Antibody Fv designs against a betaproteobacterial 3-hydroxyacyl-(acyl-carrier-protein) dehydratase

Target sequence: MIHETSVTVAADHPAFAGHFPGRPILPGVVLLGWAAKALGDVLGRTVPPCDIASAKFLRPVAPGTRLVIRLTQQPSGAWRFDIVDGSDAVATGSLKVPAA

Starting heavy and light chains, each numbered sequentially: VH: EVQLVQSGAEVKKPGASVKVSCKASGFTSTYRGMHWVRQRPGQGLEWIGWIRARFGLDMFDPKFQGKARITVDASISTAYLELSRLRSDDTAVYYCSRDSLYYWGQGTLVTVSS VL: AVVMTQTPLSLPVTLGQPASISCKSSQSHDDDDEVTVVNWFQQRPGQSPKRLIYLDSRRDSGVPDRFSGSGSGTDFTLKISRVEAEDLGVYYCWQYDEEYNTFGQGTKLEIK

A model of the two together, with the target as the first chain:
């Protein structure tokens, strides 16, 4: 089953101030945090990003971007996340969530 | 409607330069990168490079380093590919593309012959 | 330099039968920052390429479900479960990341 949610990158997101002056780029760790948050919402509990099995950042993300986070559970029980901006691929990876 | 529309065919002599344009319309953002890809007659696709002008980033396949330049005029939503010191084996169709190569222009034939 | 090796280069098929196209990246994955991600494209004669699959296995909107992408690490596969006449043309894999953007050589899918 595929679960989707949207996140709009706030133009004034505090992560941009130090990353990078004159060229605001959203840090990859923020994307991972949003993926884990989205999975926590699906599972009805808090999911820290501590069990990332893999992650790939395919392009930089600017202020104001509307992202879609897609979650698919794999046969292994791990969760694949795909982050897109329309038809443009932004990030992908997997999260392994400990049993409750 | 989302479109990438490229400039018309070019005929050039060896040693000349060419500048191909790619006008984007219907896109909601200018920060997504523009890629350039070529296809020589009877051959496969070759990635040339891309530009993300809002981020001050560009990248080229090493084969095109110093030969290709990619620029953007954001005021008219247009990207350009410039090739210098053209040779006959630069004869190809040149495509612009966006969104991880989802959207493609119609291609521009550049013919280099004496 | 990173290369994508696509096999076969020519694939004669019978309509209604399955087809399978392979791509292998020369990129090592002992470094987990270097995970390869692959898109698949179809090019019909005289047309611009069309993206079929992105993020290894995701079909683009309007792509028939007879197309599927799979793979991980360095090995990737495009499958067509039942070839139709409209599927004839050349297929390309393309790996992409922050460092490497490379097409495979192409596979011509043609009638036996």
């Amino acid at each position: 089953m595929i679960h989707e949610t949207s996140v709009t990158v706030a133009a004034d997101h505090p992560a941009f101030a130090g990353h990078f002056p004159g060229r605001p780029i959203l840090p990859g760790v923020v994307l991972l945090g949003w993926a884990a948050k989205a999975l926590g919402d699906v599972l009805g509990r808090t999911v820290p990003p501590c069990d990332i099995a893999s992650a790939k950042f395919l392009r930089p993300v600017a202020p104001g971007t509307r992202l879609v986070i897609r979650l698919t559970q794999q046969p292994s029980g791990a969760w694949r996340f795909d982050i897109v901006d329309g038809s443009d691929a932004v990030a992908t990876g997997s999260l392994k969530v400990p049993a409750a | 409607e989302v479109q990438l529309v490229q400039s018309g065919a070019e005929v050039k002599k060896p040693g000349a330069s060419v500048k191909v344009s790619c006008k984007a319309s219907g896109f909601t953002s200018t920060y997504r990168g523009m890629h350039w890809v070529r296809q020589r007659p009877g051959q496969g696709l070759e990635w040339i490079g891309w530009i993300r002008a809002r981020f001050g980033l560009d990248m080229f396949d090493p084969k095109f380093q110093g030969k290709a330049r990619i620029t953007v005029d954001a005021s008219i939503s247009t990207a350009y590919l410039e090739l210098s010191r053209l040779r006959s084996d630069d004869t190809a169709v040149y495509y612009c593309s966006r969104d991880s190569l989802y959207y493609w222009g119609q291609g521009t034939l550049v013919t280099v012959s004496s | 330099a990173v290369v994508m090796t696509q096999t076969p280069l020519s694939l004669p098929v019978t309509l209604g039968q399955p087809a399978s196209i392979s791509c292998k990246s020369s990129q090592s994955h002992d470094d987990d920052d270097e995970v390869t991600v692959v898109n698949w494209f179809q090019q019909r004669p005289g047309q611009s390429p069309k993206r079929l699959i992105y993020l290894d296995s995701r079909r683009d909107s309007g792509v028939p479900d007879r197309f599927s992408g799979s793979g991980s690490g360095t090995d990737f596969t495009l499958k067509i479960s039942r070839v139709e006449a409209e599927d004839l043309g050349v297929y390309y894999c393309w790996q992409y990341d922050e460092e490497y953007n490379t097409f495979g050589q192409g596979t011509k899918l043609e009638i036996k």

All structures and binding outcomes here come from computational prediction, not from measurement.

The first design makes heavy D99N in CDR-H3, where the aspartate hydrogen-bonds to target S87 and lies against the like-charged target D88. Predicted binding is weaker than for the starting design, which remains the running best. The asparagine keeps the hydrogen bond and removes the apparent repulsion, so the contacts do not explain the loss.

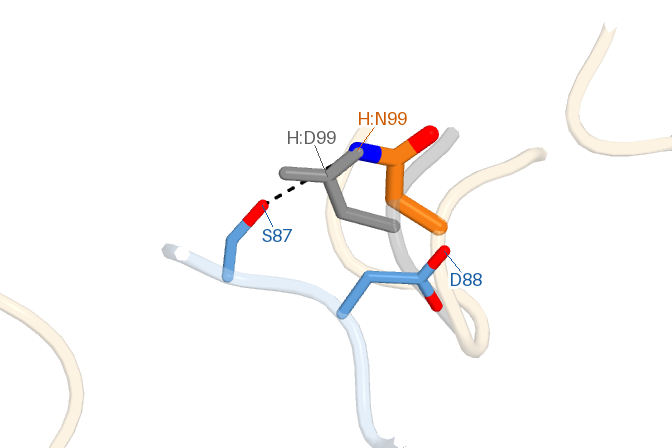
Heavy D99N beside target S87 and D88, with the old side chain in gray, the new one in orange and target residues in blue. The close-ups each come from a single predicted structure, whose polar contacts are dashed; the text counts only contacts that most of the models share.

The second design pairs light Y54E with light Y96N. Framework Y54 hydrogen-bonds to target R70, and Y96 in CDR-L3 packs on target L58. The pair gives far weaker predicted binding and is dropped. No reliable pose emerges; losing two aromatic contacts at once may be responsible, but their effects cannot be separated.

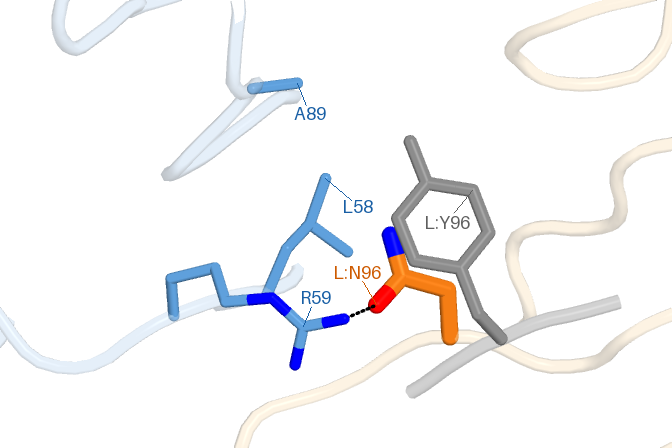
Light Y96N with target L58, R59 and A89.

Heavy S100D replaces a CDR-H3 serine that hydrogen-bonds to target D88 and the backbone of target A89. Predicted binding is essentially unchanged, and the serine stays. The aspartate retains the backbone hydrogen bonds and forms a salt bridge with target R59, but also puts negative charge beside target D88. Attraction and repulsion may cancel.

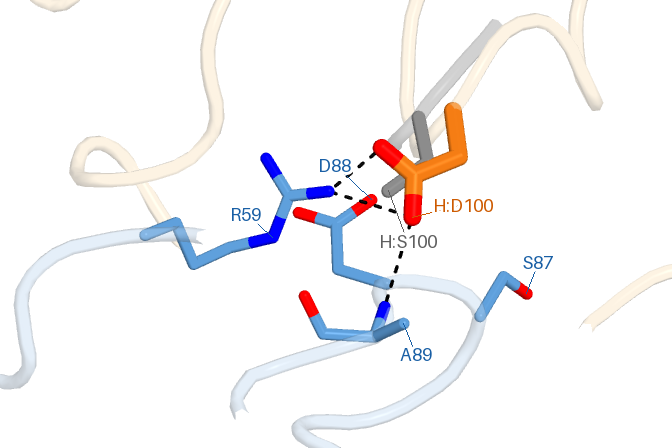
Heavy S100D with target R59, S87, D88 and A89.

Next, light Y96I exchanges the tyrosine on target L58 for a branched aliphatic residue. The mutation leaves predicted binding about level and is not kept. Isoleucine only grazes target K56 and L58, suggesting that the tyrosine's packing is dispensable.

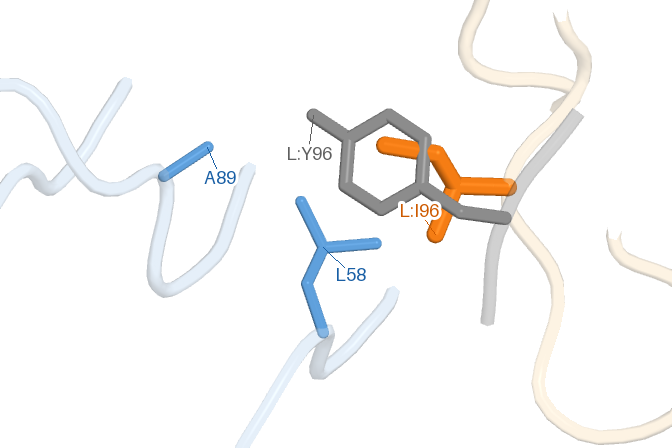
Light Y96I with target L58 and A89.

Heavy D99Y puts an aromatic ring in place of the aspartate contacting target S87 and D88. Predicted binding is much weaker, and the running best stands. The complex cannot be placed with confidence, possibly because the ring is too large for the space beside this target loop.

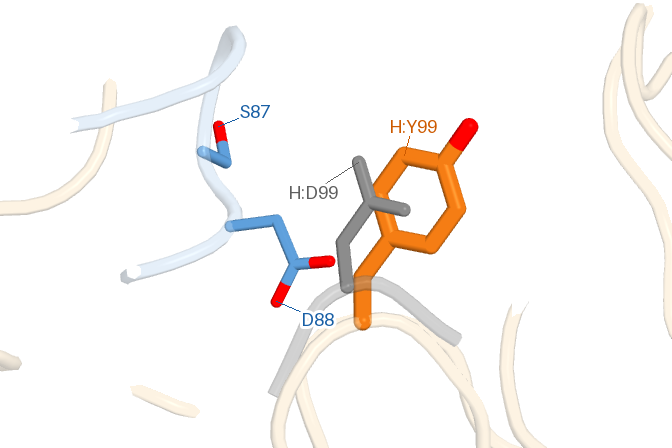
Heavy D99Y with target S87 and D88.

The following design combines heavy Y103G and light L55V. Heavy Y103 just brushes target S87, whereas light L55 in CDR-L2 packs on target D82, A89 and T92 and hydrogen-bonds through its backbone to target R80. Together they weaken predicted binding, and neither is retained. Valine keeps only the contact with target D82, glycine makes no stable contact, and heavy D99 and S100 each lose a hydrogen bond. The shorter valine may underfill its site, although glycine could also loosen CDR-H3.

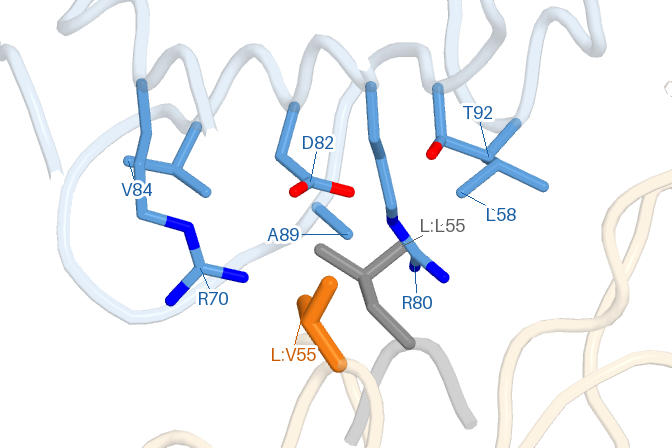
Light L55V with target L58, R70, R80, D82, V84, A89 and T92.

Light R58T shortens a CDR-L2 arginine that forms a salt bridge with target D82 and a hydrogen bond with target T72. Predicted binding is stronger, and this design becomes the running best. Threonine hydrogen-bonds to target R70 in a shifted pose, where light E34 pairs with target K56, light V37 reaches target A89, and heavy D99 loses its bond to target S87. Removing a long, positive side chain near target R70 may be worth more than the lost salt bridge.

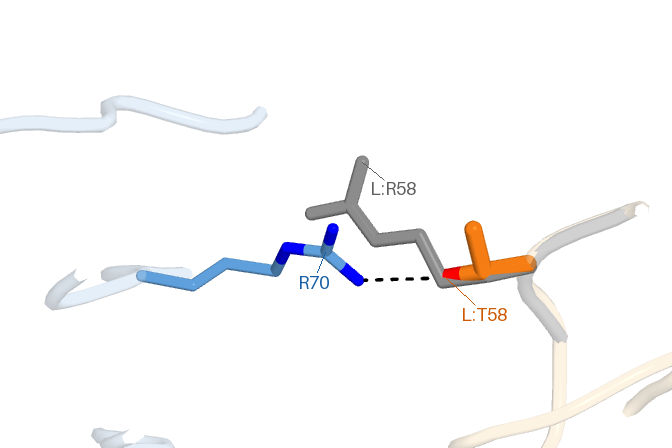
Light R58T beside target R70, with the old binder superimposed on the new pose.

Heavy G56Y adds a ring to CDR-H2, where the glycine scarcely meets target R23. Predicted binding holds steady, so the mutation is set aside. The tyrosine merely skims target G22 and appears to add little useful surface.

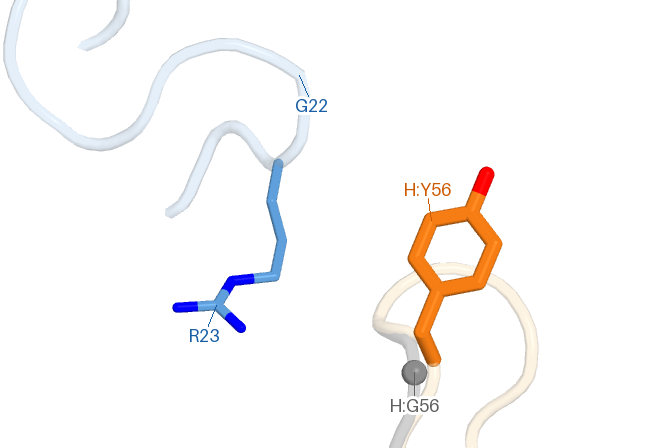
Heavy G56Y with target G22 and R23.

Heavy F55Y is then joined with light V37W. The CDR-H2 phenylalanine rests on target I25, P60, V61 and A62, and the CDR-L1 valine on target A89. The result is weaker predicted binding, leaving the running best in place. Tryptophan adds a contact with target T92, but tyrosine loses target V61 and A62, and the salt bridge from light E34 disappears. The hydroxyl may suit this nonpolar patch poorly, or the tryptophan may displace the binder.

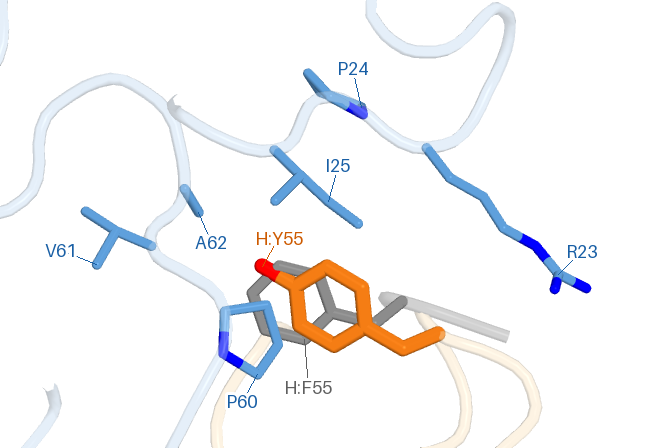
Heavy F55Y with target R23, P24, I25, P60, V61 and A62.

Light H29P and E98F alter a CDR-L1 residue with no lasting target contact and a CDR-L3 residue at the fringe of target F57, L58 and R59. Little changes in predicted binding, and both are discarded. Phenylalanine packs on target L58, R59 and P60, while proline stays off the target. The added packing brings no evident net benefit.

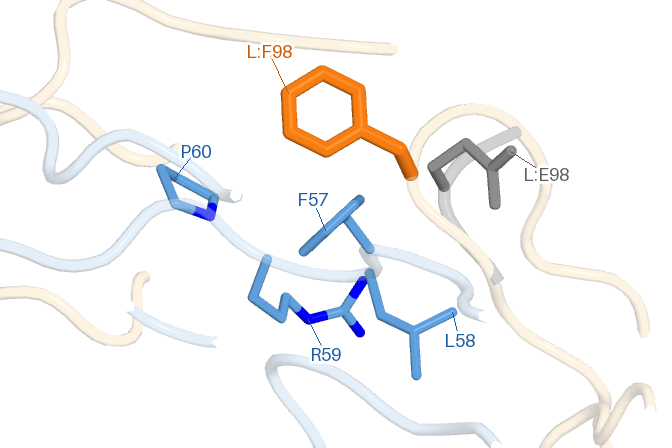
Light E98F with target F57, L58, R59 and P60.

Heavy R52Y and G56L both lie in CDR-H2. The arginine sits close to the like-charged target R59, and the glycine makes marginal contact with target R23. With these mutations predicted binding is stronger, and both enter the running best. Tyrosine packs on target R59 and P60, and leucine on target R23, although the light E34 salt bridge is lost. Exchanging repulsion for packing is a plausible cause, but neither mutation is tested alone.

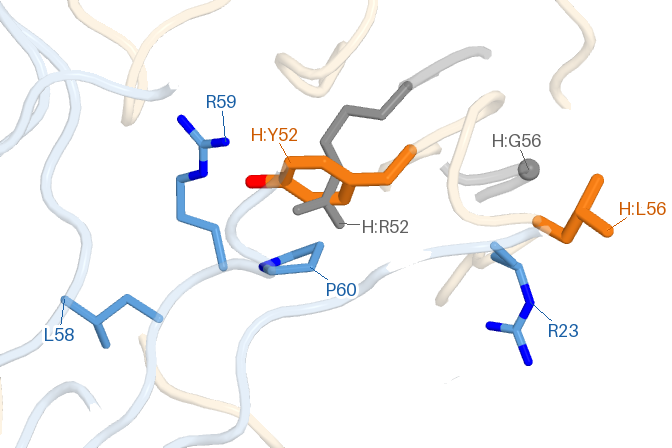
Heavy R52Y and G56L with target R23, L58, R59 and P60.

Another design carries heavy R54A and F55M with light Y54H and Y96S. Heavy R54 hardly reaches target R23, while heavy F55 hydrogen-bonds to that residue through its backbone and covers target I25 and P60 to A62. Light Y54 bonds to target R70, and light Y96 packs on target L58. Predicted binding comes out weaker, and the set is dropped. Methionine preserves the packing without the hydrogen bond, histidine nearly loses target R70, alanine has no stable contact, and serine bonds to target R59. The lost hydrogen bonds may matter, though no single mutation can be blamed.

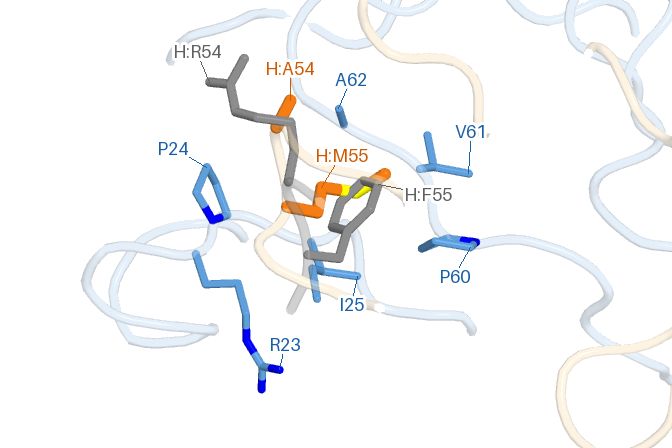
Heavy F55M and R54A with target R23, P24, I25, P60, V61 and A62.

Heavy Y103W enlarges the ring lying at the edge of target S87. Predicted binding is comparable to that of the running best, which keeps its tyrosine. Tryptophan makes equally little contact, consistent with a peripheral position.

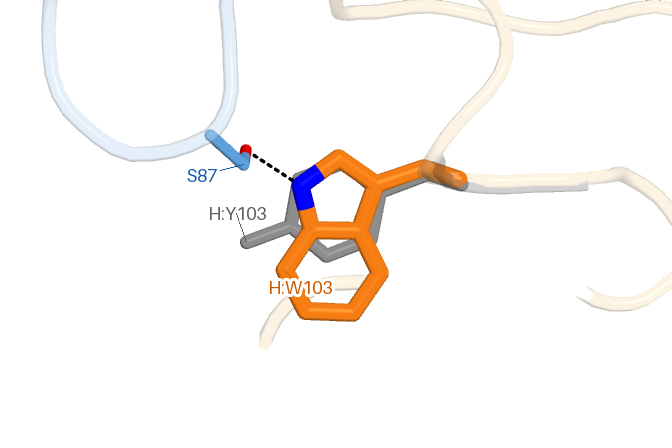
Heavy Y103W with target S87.

Heavy D99E and S100R are next combined with light T58W and D97Y. The heavy residues contact target S87 to A89, light T58 now only brushes target R70, and light D97 forms a salt bridge with target K56. This combination weakens predicted binding and is not carried forward. Glutamate bonds to target S87, arginine reaches target L58, and tryptophan packs on target R70, D82 and V84. However, the hydrogen bond to target A89 and the salt bridge to target K56 are gone, and these losses may outweigh the additions.

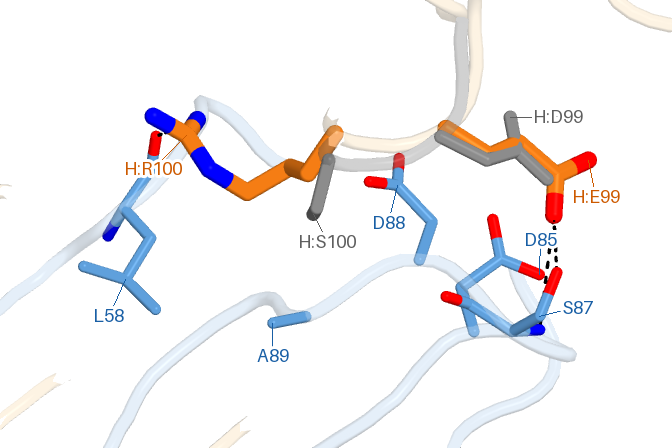
Heavy S100R and D99E with target L58, D85, S87, D88 and A89.

Heavy D99N is then made alongside light E34D, T36I and Y96Q. Heavy D99 contacts target S87 and D88, light E34 grazes target S54, light T36 has no persistent contact, and light Y96 packs on target L58. Predicted binding is stronger, making this the running best. Asparagine keeps the bond to target S87 without repelling target D88, glutamine still packs on target L58, and light V35 gains target K56. Light D34 and I36 stay off the target but may reshape CDR-L1. Because heavy D99N alone weakens predicted binding in the starting design, the gain probably depends on the accompanying mutations or the changed background.

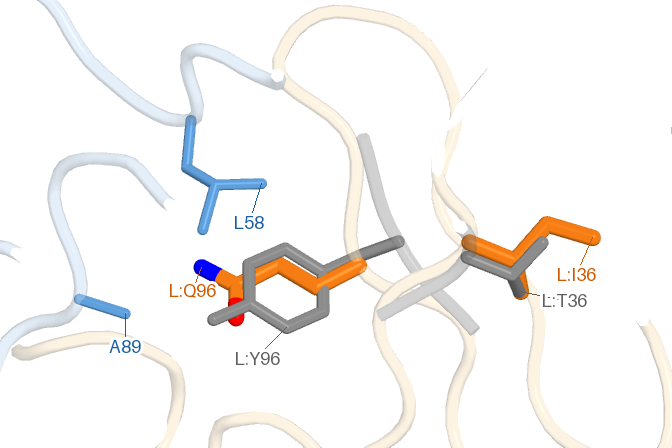
Light Y96Q and T36I with target L58 and A89.

This last design is the best overall, with a confidently modelled interface and far stronger predicted binding than the start. It carries heavy R52Y, G56L and D99N and light E34D, T36I, R58T and Y96Q.

Final sequences: VH: EVQLVQSGAEVKKPGASVKVSCKASGFTSTYRGMHWVRQRPGQGLEWIGWIYARFLLDMFDPKFQGKARITVDASISTAYLELSRLRSDDTAVYYCSRNSLYYWGQGTLVTVSS VL: AVVMTQTPLSLPVTLGQPASISCKSSQSHDDDDDVIVVNWFQQRPGQSPKRLIYLDSTRDSGVPDRFSGSGSGTDFTLKISRVEAEDLGVYYCWQQDEEYNTFGQGTKLEIK

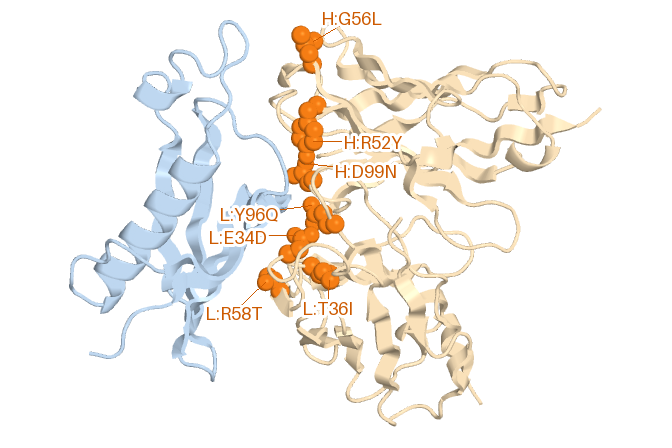
The final complex, with the target in pale blue, the binder in pale orange and side chains that differ from the start as orange spheres.

On this target, the predictions favor uncharged packing residues in CDR-H2: heavy F55 over target I25 and P60 to A62, heavy Y52 on target R59 and P60, and heavy L56 on target R23. The target loop around S87 and D88 suits compact polar residues at heavy 99 and 100, with heavy R32 pairing with target D85 nearby. Along the target strands, the favored design keeps light L55 against target D82, A89 and T92, light Y54 bonded to target R70, and acidic light D56 and D97 opposite target R80 and K56. Threonine is preferred to arginine at light 58, the only gain traced to a single mutation, while light 96 needs no ring.

The predictions argue against tyrosine at heavy 99 and, less firmly because the mutations come in groups, against arginine at heavy 52 and replacing heavy F55 or light Y54, L55 or D97. Adding a ring at heavy 56 or light 98, or enlarging the one at heavy 103, shows no predicted benefit.